# Nanobody replacements against a phage helix-turn-helix protein

The target is a helix-turn-helix DNA binding domain protein from Caudoviricetes.

Target sequence: MERRFLLQELRNEVWDIWVPPSQLHGLPESADSVDELREAIEKFANRQTWQWWRHFRIVTKDGGRVERWKTKPGRAVKIRRKS

Starting nanobody, numbered sequentially along the chain: QVQLVESGGGLVQAGGSLRLSCAASGRTSSIHAIGWFRQAQGKEREFVATIFFFINFTYYTNSVKGRFTISRDDATNTVYLQMNSLKPEDTAIYYCAAIVKPKDITVDDERTYKYWGQGTQVTVSS

This is the structural model for those sequences.
Amino acid sequence: MERRFLLQELRNEVWDIWVPPSQLHGLPESADSVDELREAIEKFANRQTWQWWRHFRIVTKDGGRVERWKTKPGRAVKIRRKS
Amino acid sequence: QVQLVESGGGLVQAGGSLRLSCAASGRTSSIHAIGWFRQAQGKEREFVATIFFFINFTYYTNSVKGRFTISRDDATNTVYLQMNSLKPEDTAIYYCAAIVKPKDITVDDERTYKYWGQGTQVTVSS
């Protein structure tokens, strides 16, 4: 019971479908701190090869929204919150 | 209302294959996706795979990729889980479950799934 935050990746924008991130890219599915997940997203951006934006979110175990992020090669950007 | 009934469970040797079925009835037009979860004795229930009906999207947990295939037969409202190269650690009760929400879907989160079957036992012996 040590993991308080989950990392999710947007898979389909029209249906708003979120999945666990790919472990092949070194992205954890969960962490005990938001900072750990932020660092993982930033490191992933440095490995990303596709020029398309990828979208991530950090949520609590109970589904509370914490942060949204987007990445492209070499750049990770935190998206200002929307309701 | 939606009813789901699993079938096809049983005893199989490691390396073998088994096909599970999930038959849906009731208001099946409200179903957006059907997925499979499993629960080994003494462990929490875990996500296995999900297939979506209105988009071309399937998703598998990492431990089953390449071994399990989820598919559907719209004529019979049935979803199948073909399990190949079975291992003892695949031993569990397998549940199918349905998503009926229109959006904000988290594929591996049990809370996304509204309707659940009663489960079918799969036992893989070495």

All structures and binding outcomes here are computed predictions, and none has been measured in an experiment.

## CDR3 along the target strand and neighbouring loops

What does I105N, in the nanobody's CDR3, do to the starting design?

Prediction: Predicted affinity falls. Ile105 pairs its backbone with target Asp16 and Trp18 and rests against target Ile17, whereas the mutant has no reliable placement. Losing the nonpolar side chain beside Ile17 may be the cause. The starting design remains the parent.

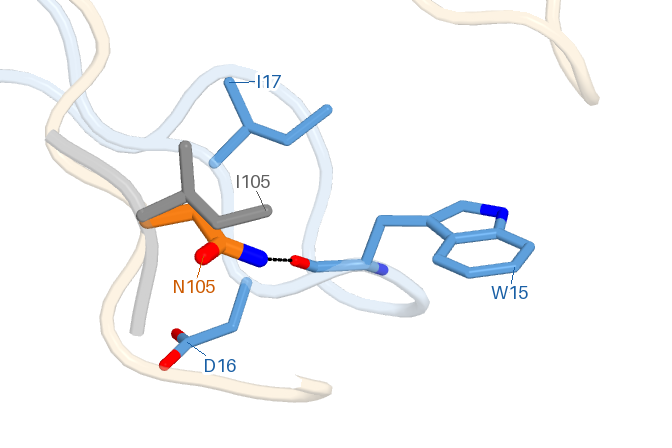
I105N beside target Trp15, Asp16 and Ile17, with the old side chain in gray, the new one in orange and target residues in blue. The close-ups each come from a single predicted structure, whose polar contacts are dashed; only those that persist from model to model count as bonds in the text.

What happens with the CDR3 pair P102R/I105N?

Prediction: Predicted affinity rises, and this mutant becomes the parent. Pro102 only grazes target Trp15, but Arg102 lies against it. Asn105 keeps the backbone pairing and the contact with target Ile17, and adds a hydrogen bond to the Trp15 backbone. Binder Ile55 also gains a contact with target Asn12. Since I105N alone is a predicted loss, P102R makes the difference, perhaps because arginine suits an aromatic face or frees a backbone that proline restricts.

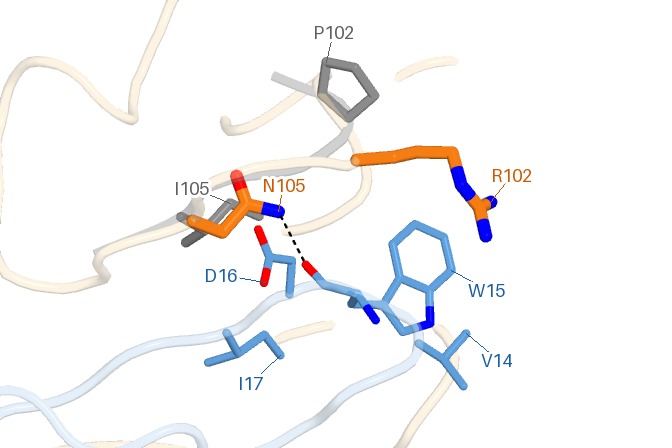
P102R/I105N with target Val14, Trp15, Asp16 and Ile17.

How does R111Y, further along CDR3, compare with this parent?

Prediction: It scores far below. Arg111 hydrogen-bonds to the backbone of target Lys61 and Asp62 and leans on Asp62. With tyrosine, the complex cannot be modelled confidently. A neutral, rigid ring probably cannot replace a flexible, positive side chain that donates hydrogen bonds to this loop.

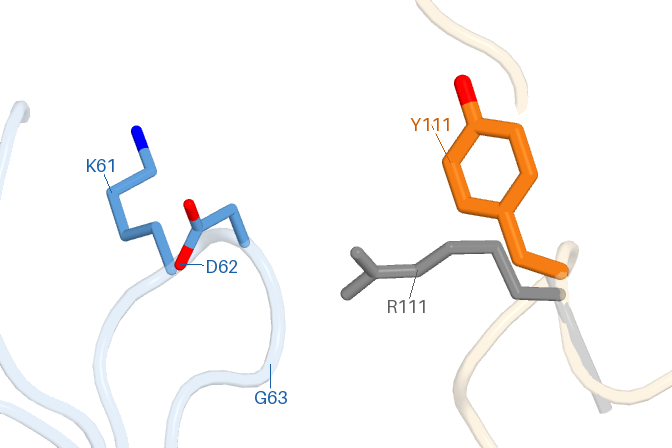
R111Y overlaid on the parent's pose, near target Lys61, Asp62 and Gly63.

What is the effect of replacing two CDR3 aspartates in D104L/D108S?

Prediction: The result is a large predicted loss. Asp104 forms salt bridges with target Arg57 and Arg65 and a backbone hydrogen bond to target Asp16, while Asp108 touches target Pro20. The mutant's binding mode is uncertain. Leucine may be ill suited to such charged surroundings, but its effect cannot be separated from the serine's.

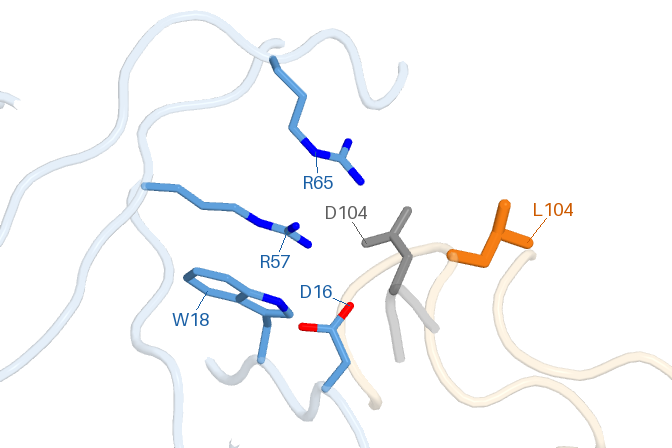
D104L overlaid on the parent's pose, among target Asp16, Trp18, Arg57 and Arg65.

## CDR2 and CDR3 around target Trp15 and Pro20

How does Y59K in CDR2 fare?

Prediction: Predicted affinity decreases sharply. Tyr59 covers target Val19 and Pro20, and no dependable arrangement emerges with lysine. A flexible, charged chain is plausibly a poor substitute for tyrosine on this nonpolar patch.

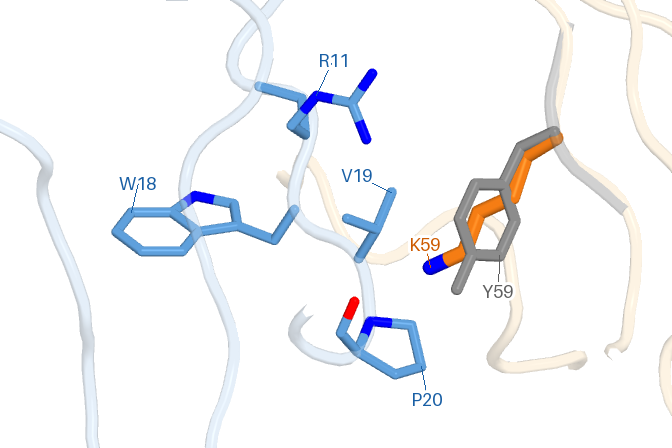
Y59K superposed on the parent's pose, with target Arg11, Trp18, Val19 and Pro20.

What follows from I55P/R102P, which puts a proline in both CDR2 and CDR3?

Prediction: The pair is predicted to be severely damaging. In the parent, Ile55 contacts target Asn12 and Trp15, and Arg102 meets the same tryptophan. The mutant finds no convincing fit. It recreates the Pro102 and Asn105 combination that scored poorly earlier, and Pro55 may also distort CDR2, so either replacement could contribute.

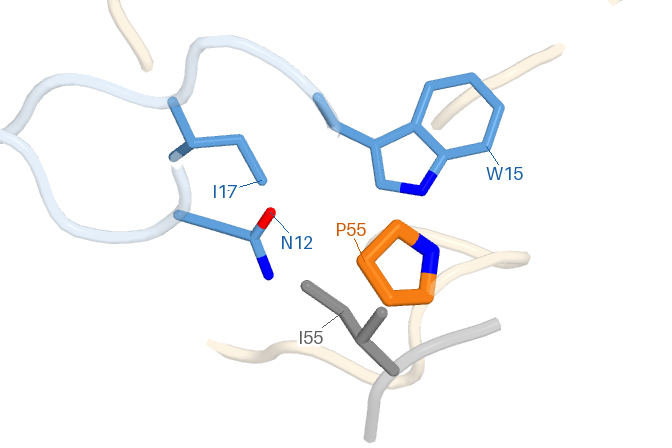
I55P beside target Asn12, Trp15 and Ile17.

What does a large aromatic side chain do in the CDR3 mutant D108W?

Prediction: Predicted affinity falls steeply. Asp108 sits against target Pro20, but the mutant's placement is too doubtful to assign contacts. Although tryptophan often stacks well on proline, it may be too bulky here.

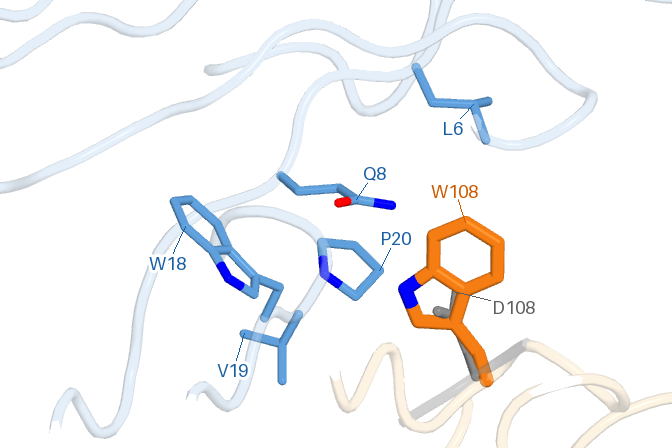
D108W with target Leu6, Gln8, Trp18, Val19 and Pro20.

What happens when Y59F removes the hydroxyl from the CDR2 tyrosine?

Prediction: This mutant scores far below the parent. Phenylalanine could in principle cover target Val19 and Pro20 as Tyr59 does, yet no trustworthy complex results. Together with Y59K, this suggests that the hydroxyl matters. Tyr59 hydrogen-bonds to the Pro20 backbone in the starting design, but that bond is not seen in this parent, so the contacts do not fully explain the result.

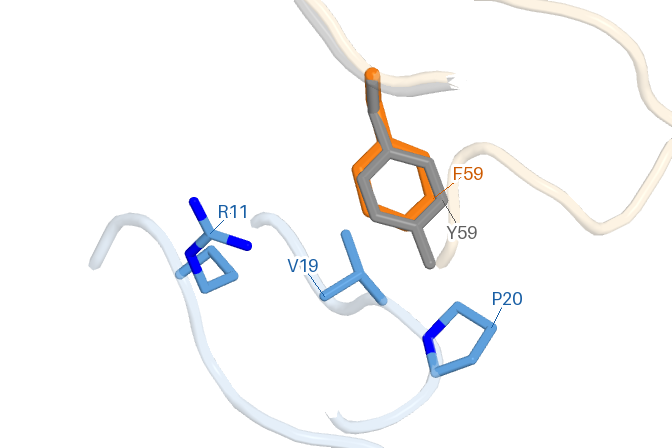
Y59F superposed on the parent's pose, beside target Arg11, Val19 and Pro20.

## CDR3 and the target's charged residues

How does histidine compare with arginine in R111H?

Prediction: Predicted affinity decreases. Arg111 reaches the backbone of target Lys61 and Asp62, whereas His111 makes no consistent contact with the target. As with tyrosine, the likely shortcoming is the lack of arginine's flexible reach and charged, hydrogen-bonding tip.

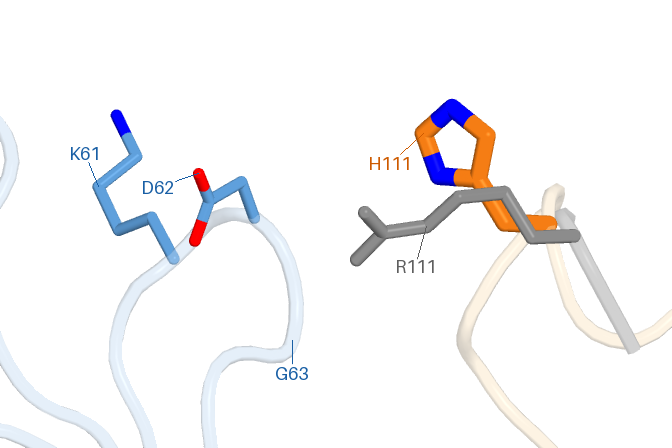
R111H near target Lys61, Asp62 and Gly63.

What comes of turning two acids into amides with D104N/D108N?

Prediction: The pair is predicted to be advantageous, and it joins P102R/I105N in the parent. Asn104 gives up the salt bridges to target Arg57 and Arg65, but hydrogen-bonds to Arg57 and keeps its backbone bond to target Asp16. It also no longer holds a negative charge next to Asp16. Asn108 still meets target Pro20, while binder Asn105 loses its contact with target Ile17. Relief of charge repulsion is a plausible reason, although this mutant cannot separate the two replacements.

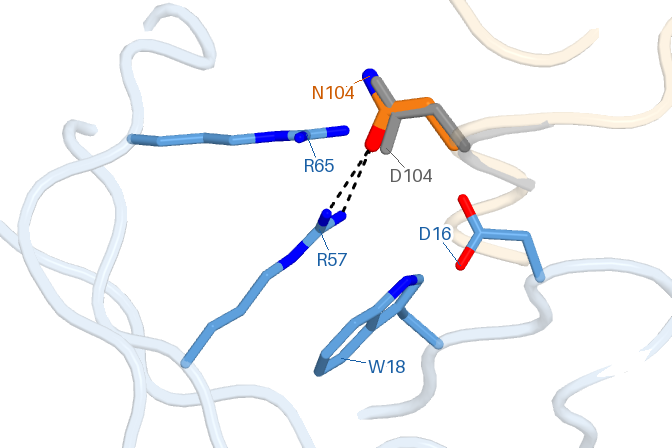
D104N among target Asp16, Trp18, Arg57 and Arg65.

## CDR3 around target Gln8, Trp15 and Trp18

What does the nonpolar replacement T106I do?

Prediction: It is predicted to be tolerated, scoring about level with the parent, and is not carried forward. Thr106 hydrogen-bonds to target Arg57, while Ile106 instead rests on target Gln8. The two interactions appear to be a roughly even trade.

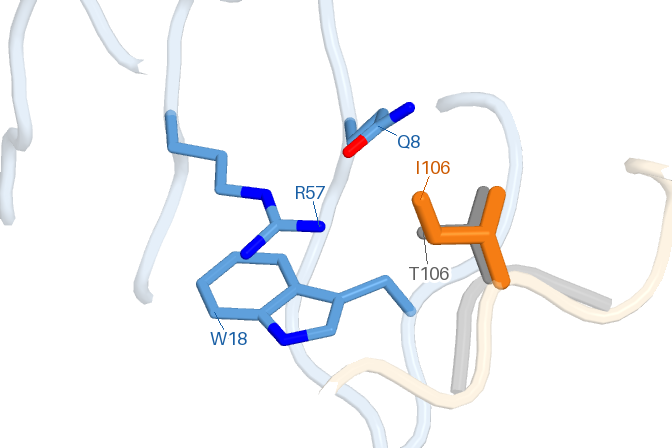
T106I with target Gln8, Trp18 and Arg57.

How does K103Y/N105S compare with the parent?

Prediction: It scores below. Lys103 only skims target Asp16, and Tyr103 does little more, brushing target Trp15 and Asp16. Ser105 preserves the backbone pairing and touches target Ile17, but lacks the hydrogen bond from Asn105 to the Trp15 backbone. That missing bond may be the cost, though the tyrosine could share responsibility.

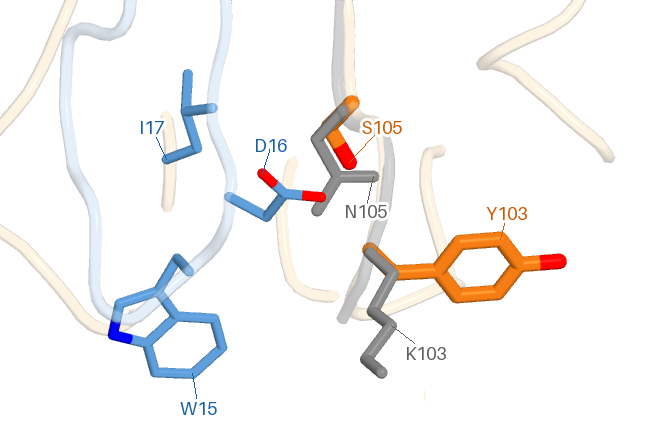
K103Y/N105S beside target Trp15, Asp16 and Ile17.

What is the outcome of the adjacent replacements T106V/V107R?

Prediction: There is a large predicted loss. In the parent, Thr106 bonds to target Arg57, and Val107 pairs its backbone with target Trp18 while lying against target Val19. The mutant cannot be placed with confidence. A long, charged arginine may disrupt this nonpolar contact and the strand pairing, but this mutant alone cannot apportion the effect.

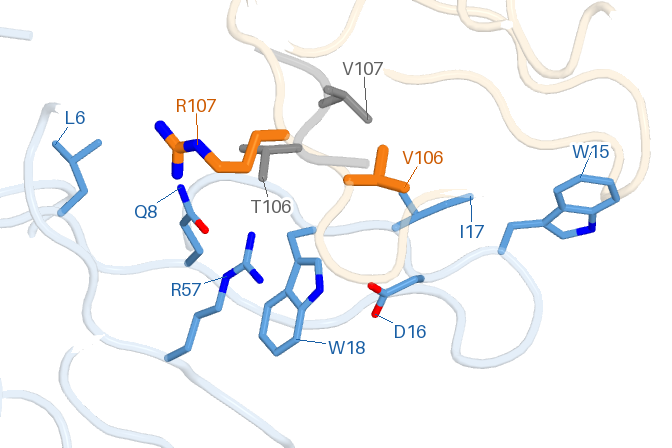
T106V/V107R overlaid on the parent's pose, with target residues including Gln8, Ile17, Trp18 and Arg57.

What happens with R102V/N108D?

Prediction: Predicted affinity falls substantially. Val102 still touches target Trp15 and Asp108 still touches target Pro20, so the contacts alone do not explain it. Valine cannot offer the tryptophan a cation, and both replacements make CDR3 more negative. Either effect might matter.

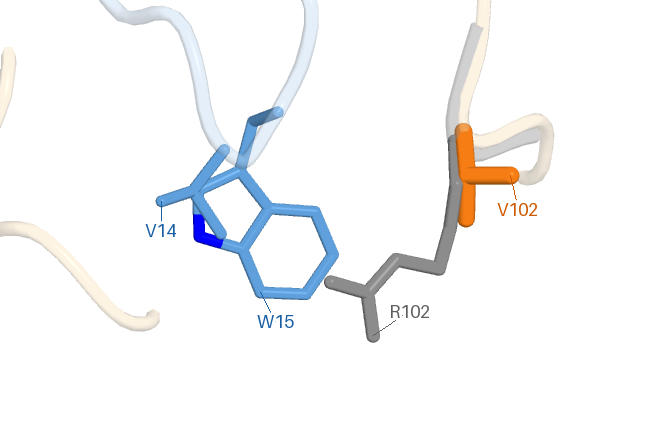
R102V beside target Val14 and Trp15.

How does T106M/R111Y fare?

Prediction: The pair is predicted to be damaging. Met106 exchanges the hydrogen bond to target Arg57 for contact with target Gln8, Trp18, Val19 and Pro20. Tyr111 loses the arginine's hold on target Lys61 and Asp62 and finds no lasting partner. The earlier mutants at 111 make that the likelier cause, leaving methionine's own effect unknown.

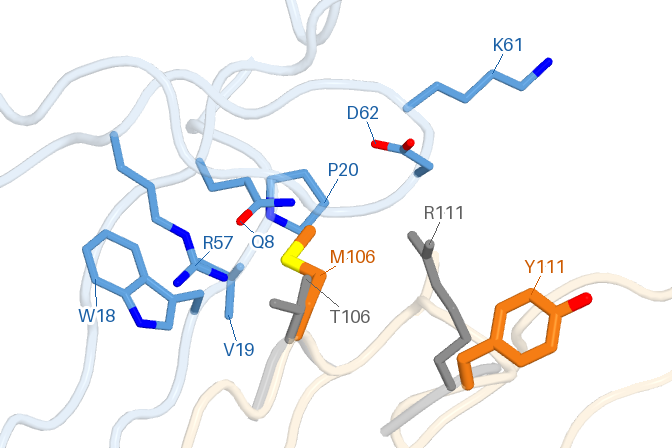
T106M/R111Y with target Gln8, Trp18, Val19, Pro20, Arg57, Lys61 and Asp62.

What do two aromatic side chains bring in R102Y/N105W?

Prediction: The mutant scores far below the parent. Tyr102 hardly reaches target Trp15, where Arg102 lies against it. Trp105 keeps the backbone pairing and contacts target Trp15 and Ile17, but loses asparagine's hydrogen bond to the Trp15 backbone. Elsewhere, binder Asn104 gains a bond between its backbone and that of target Asp16, and binder Glu44 comes close to the like-charged target Glu2. The lost interactions and this repulsion may outweigh the new contacts, though neither replacement can be singled out.

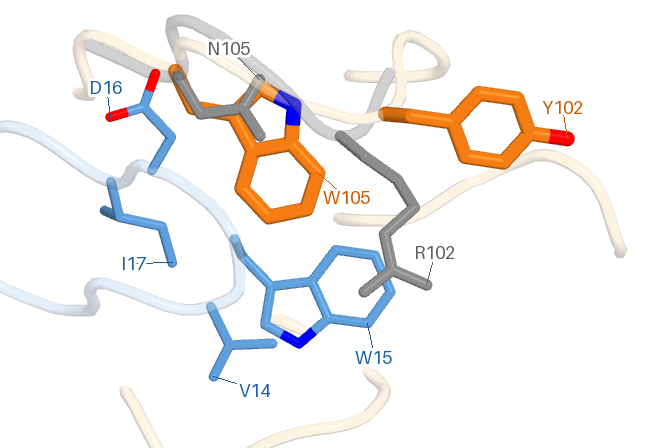
R102Y/N105W with target Val14, Trp15, Asp16 and Ile17.

What does T106V do on its own?

Prediction: Predicted affinity increases, and Val106 enters the parent. It gives up threonine's hydrogen bond to target Arg57 and settles against target Gln8. Isoleucine makes the same exchange without a predicted gain, so a nonpolar side chain of threonine's size may fit best. The result also points to V107R as the damaging part of T106V/V107R.

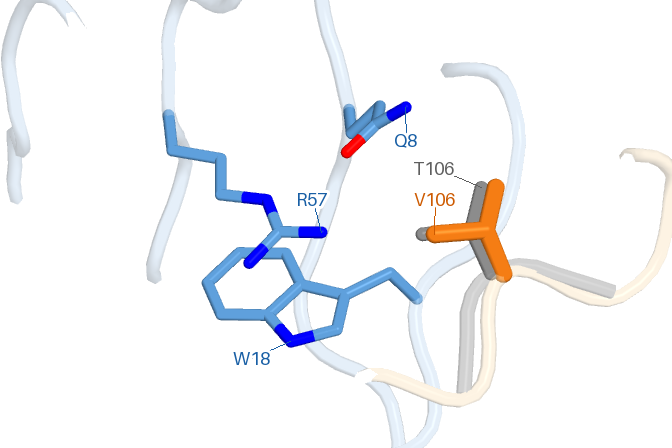
T106V with target Gln8, Trp18 and Arg57.

What is the effect of replacing two CDR3 lysines in K101G/K103R?

Prediction: Predicted affinity is essentially unchanged, and the parent keeps both lysines. Neither Lys101 nor Gly101 makes a consistent target contact. Lys103 rests against target Asp16 in this parent, whereas Arg103 only brushes it, and binder Asn105 regains its contact with target Ile17. These modest changes may matter little or offset each other.

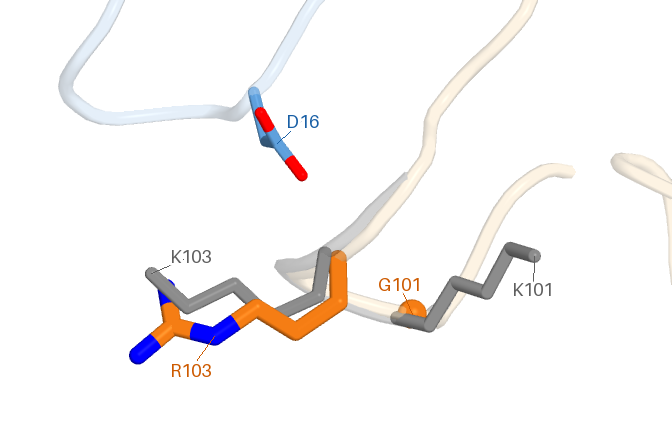
K101G/K103R with target Asp16.

How does R102I/V106S compare with the parent?

Prediction: Predicted affinity decreases greatly. Ile102 still meets target Trp15, but lacks the hydrogen bond that Arg102 makes to the backbone of target Val14 in this parent. Ser106 trades valine's contact with target Gln8 for hydrogen bonds to target Gln8 and Arg57. Every mutant that removes Arg102 is a large predicted loss, which suggests that the arginine matters, although each carries a second replacement.

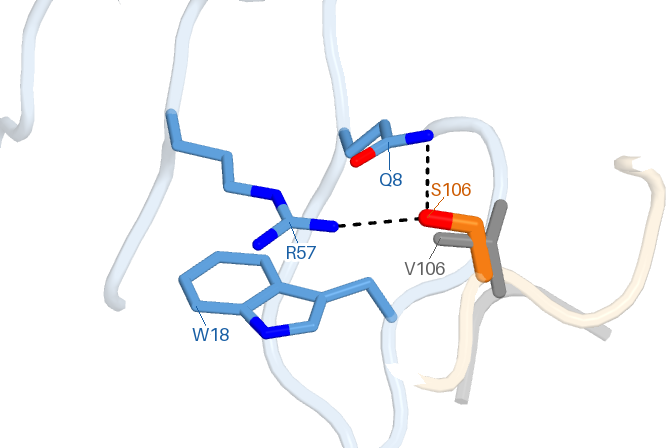
V106S beside target Gln8, Trp18 and Arg57.

## The whole interface

The best design is P102R/D104N/I105N/T106V/D108N. It scores far above the starting nanobody, and its interface is modelled with moderate confidence.

Final sequence: QVQLVESGGGLVQAGGSLRLSCAASGRTSSIHAIGWFRQAQGKEREFVATIFFFINFTYYTNSVKGRFTISRDDATNTVYLQMNSLKPEDTAIYYCAAIVKRKNNVVNDERTYKYWGQGTQVTVSS

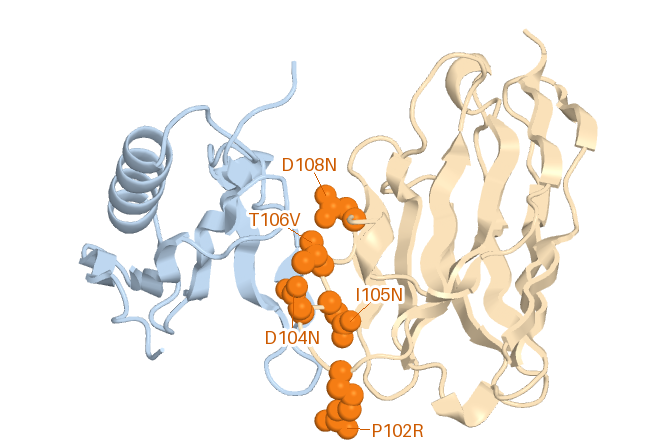
The final complex, with the target in pale blue, the nanobody in pale orange and the side chains that differ from the start as orange spheres.

The predictions favor a CDR3 that runs alongside the target strand, with binder positions 105 and 107 providing backbone pairing to target Asp16 and Trp18. They favor arginine at 102 against target Trp15, and at 111 against the target loop at Lys61 and Asp62. Asparagine at 105 bonds to the Trp15 backbone, but is a predicted gain only in company with Arg102. Compact nonpolar valines suit 106 and 107, facing target Gln8 and Val19. At 104 and 108, near target Arg57 and Pro20, a pair of neutral amides scores above a pair of acids.

In CDR2, the predictions favor tyrosine at 59, hydroxyl included, over target Val19 and Pro20. Binder His32, Phe52, Phe54, Ile55 and Phe57 cover the surface around target Trp15 and Ile17, though none is tested by a single replacement.

The clearest things to avoid are lysine or phenylalanine at 59, arginine at 107, tryptophan at 108, and tyrosine or histidine at 111. Paired replacements also argue, less directly, against proline at 55, leucine at 104, serine or tryptophan at 105, and giving up Arg102.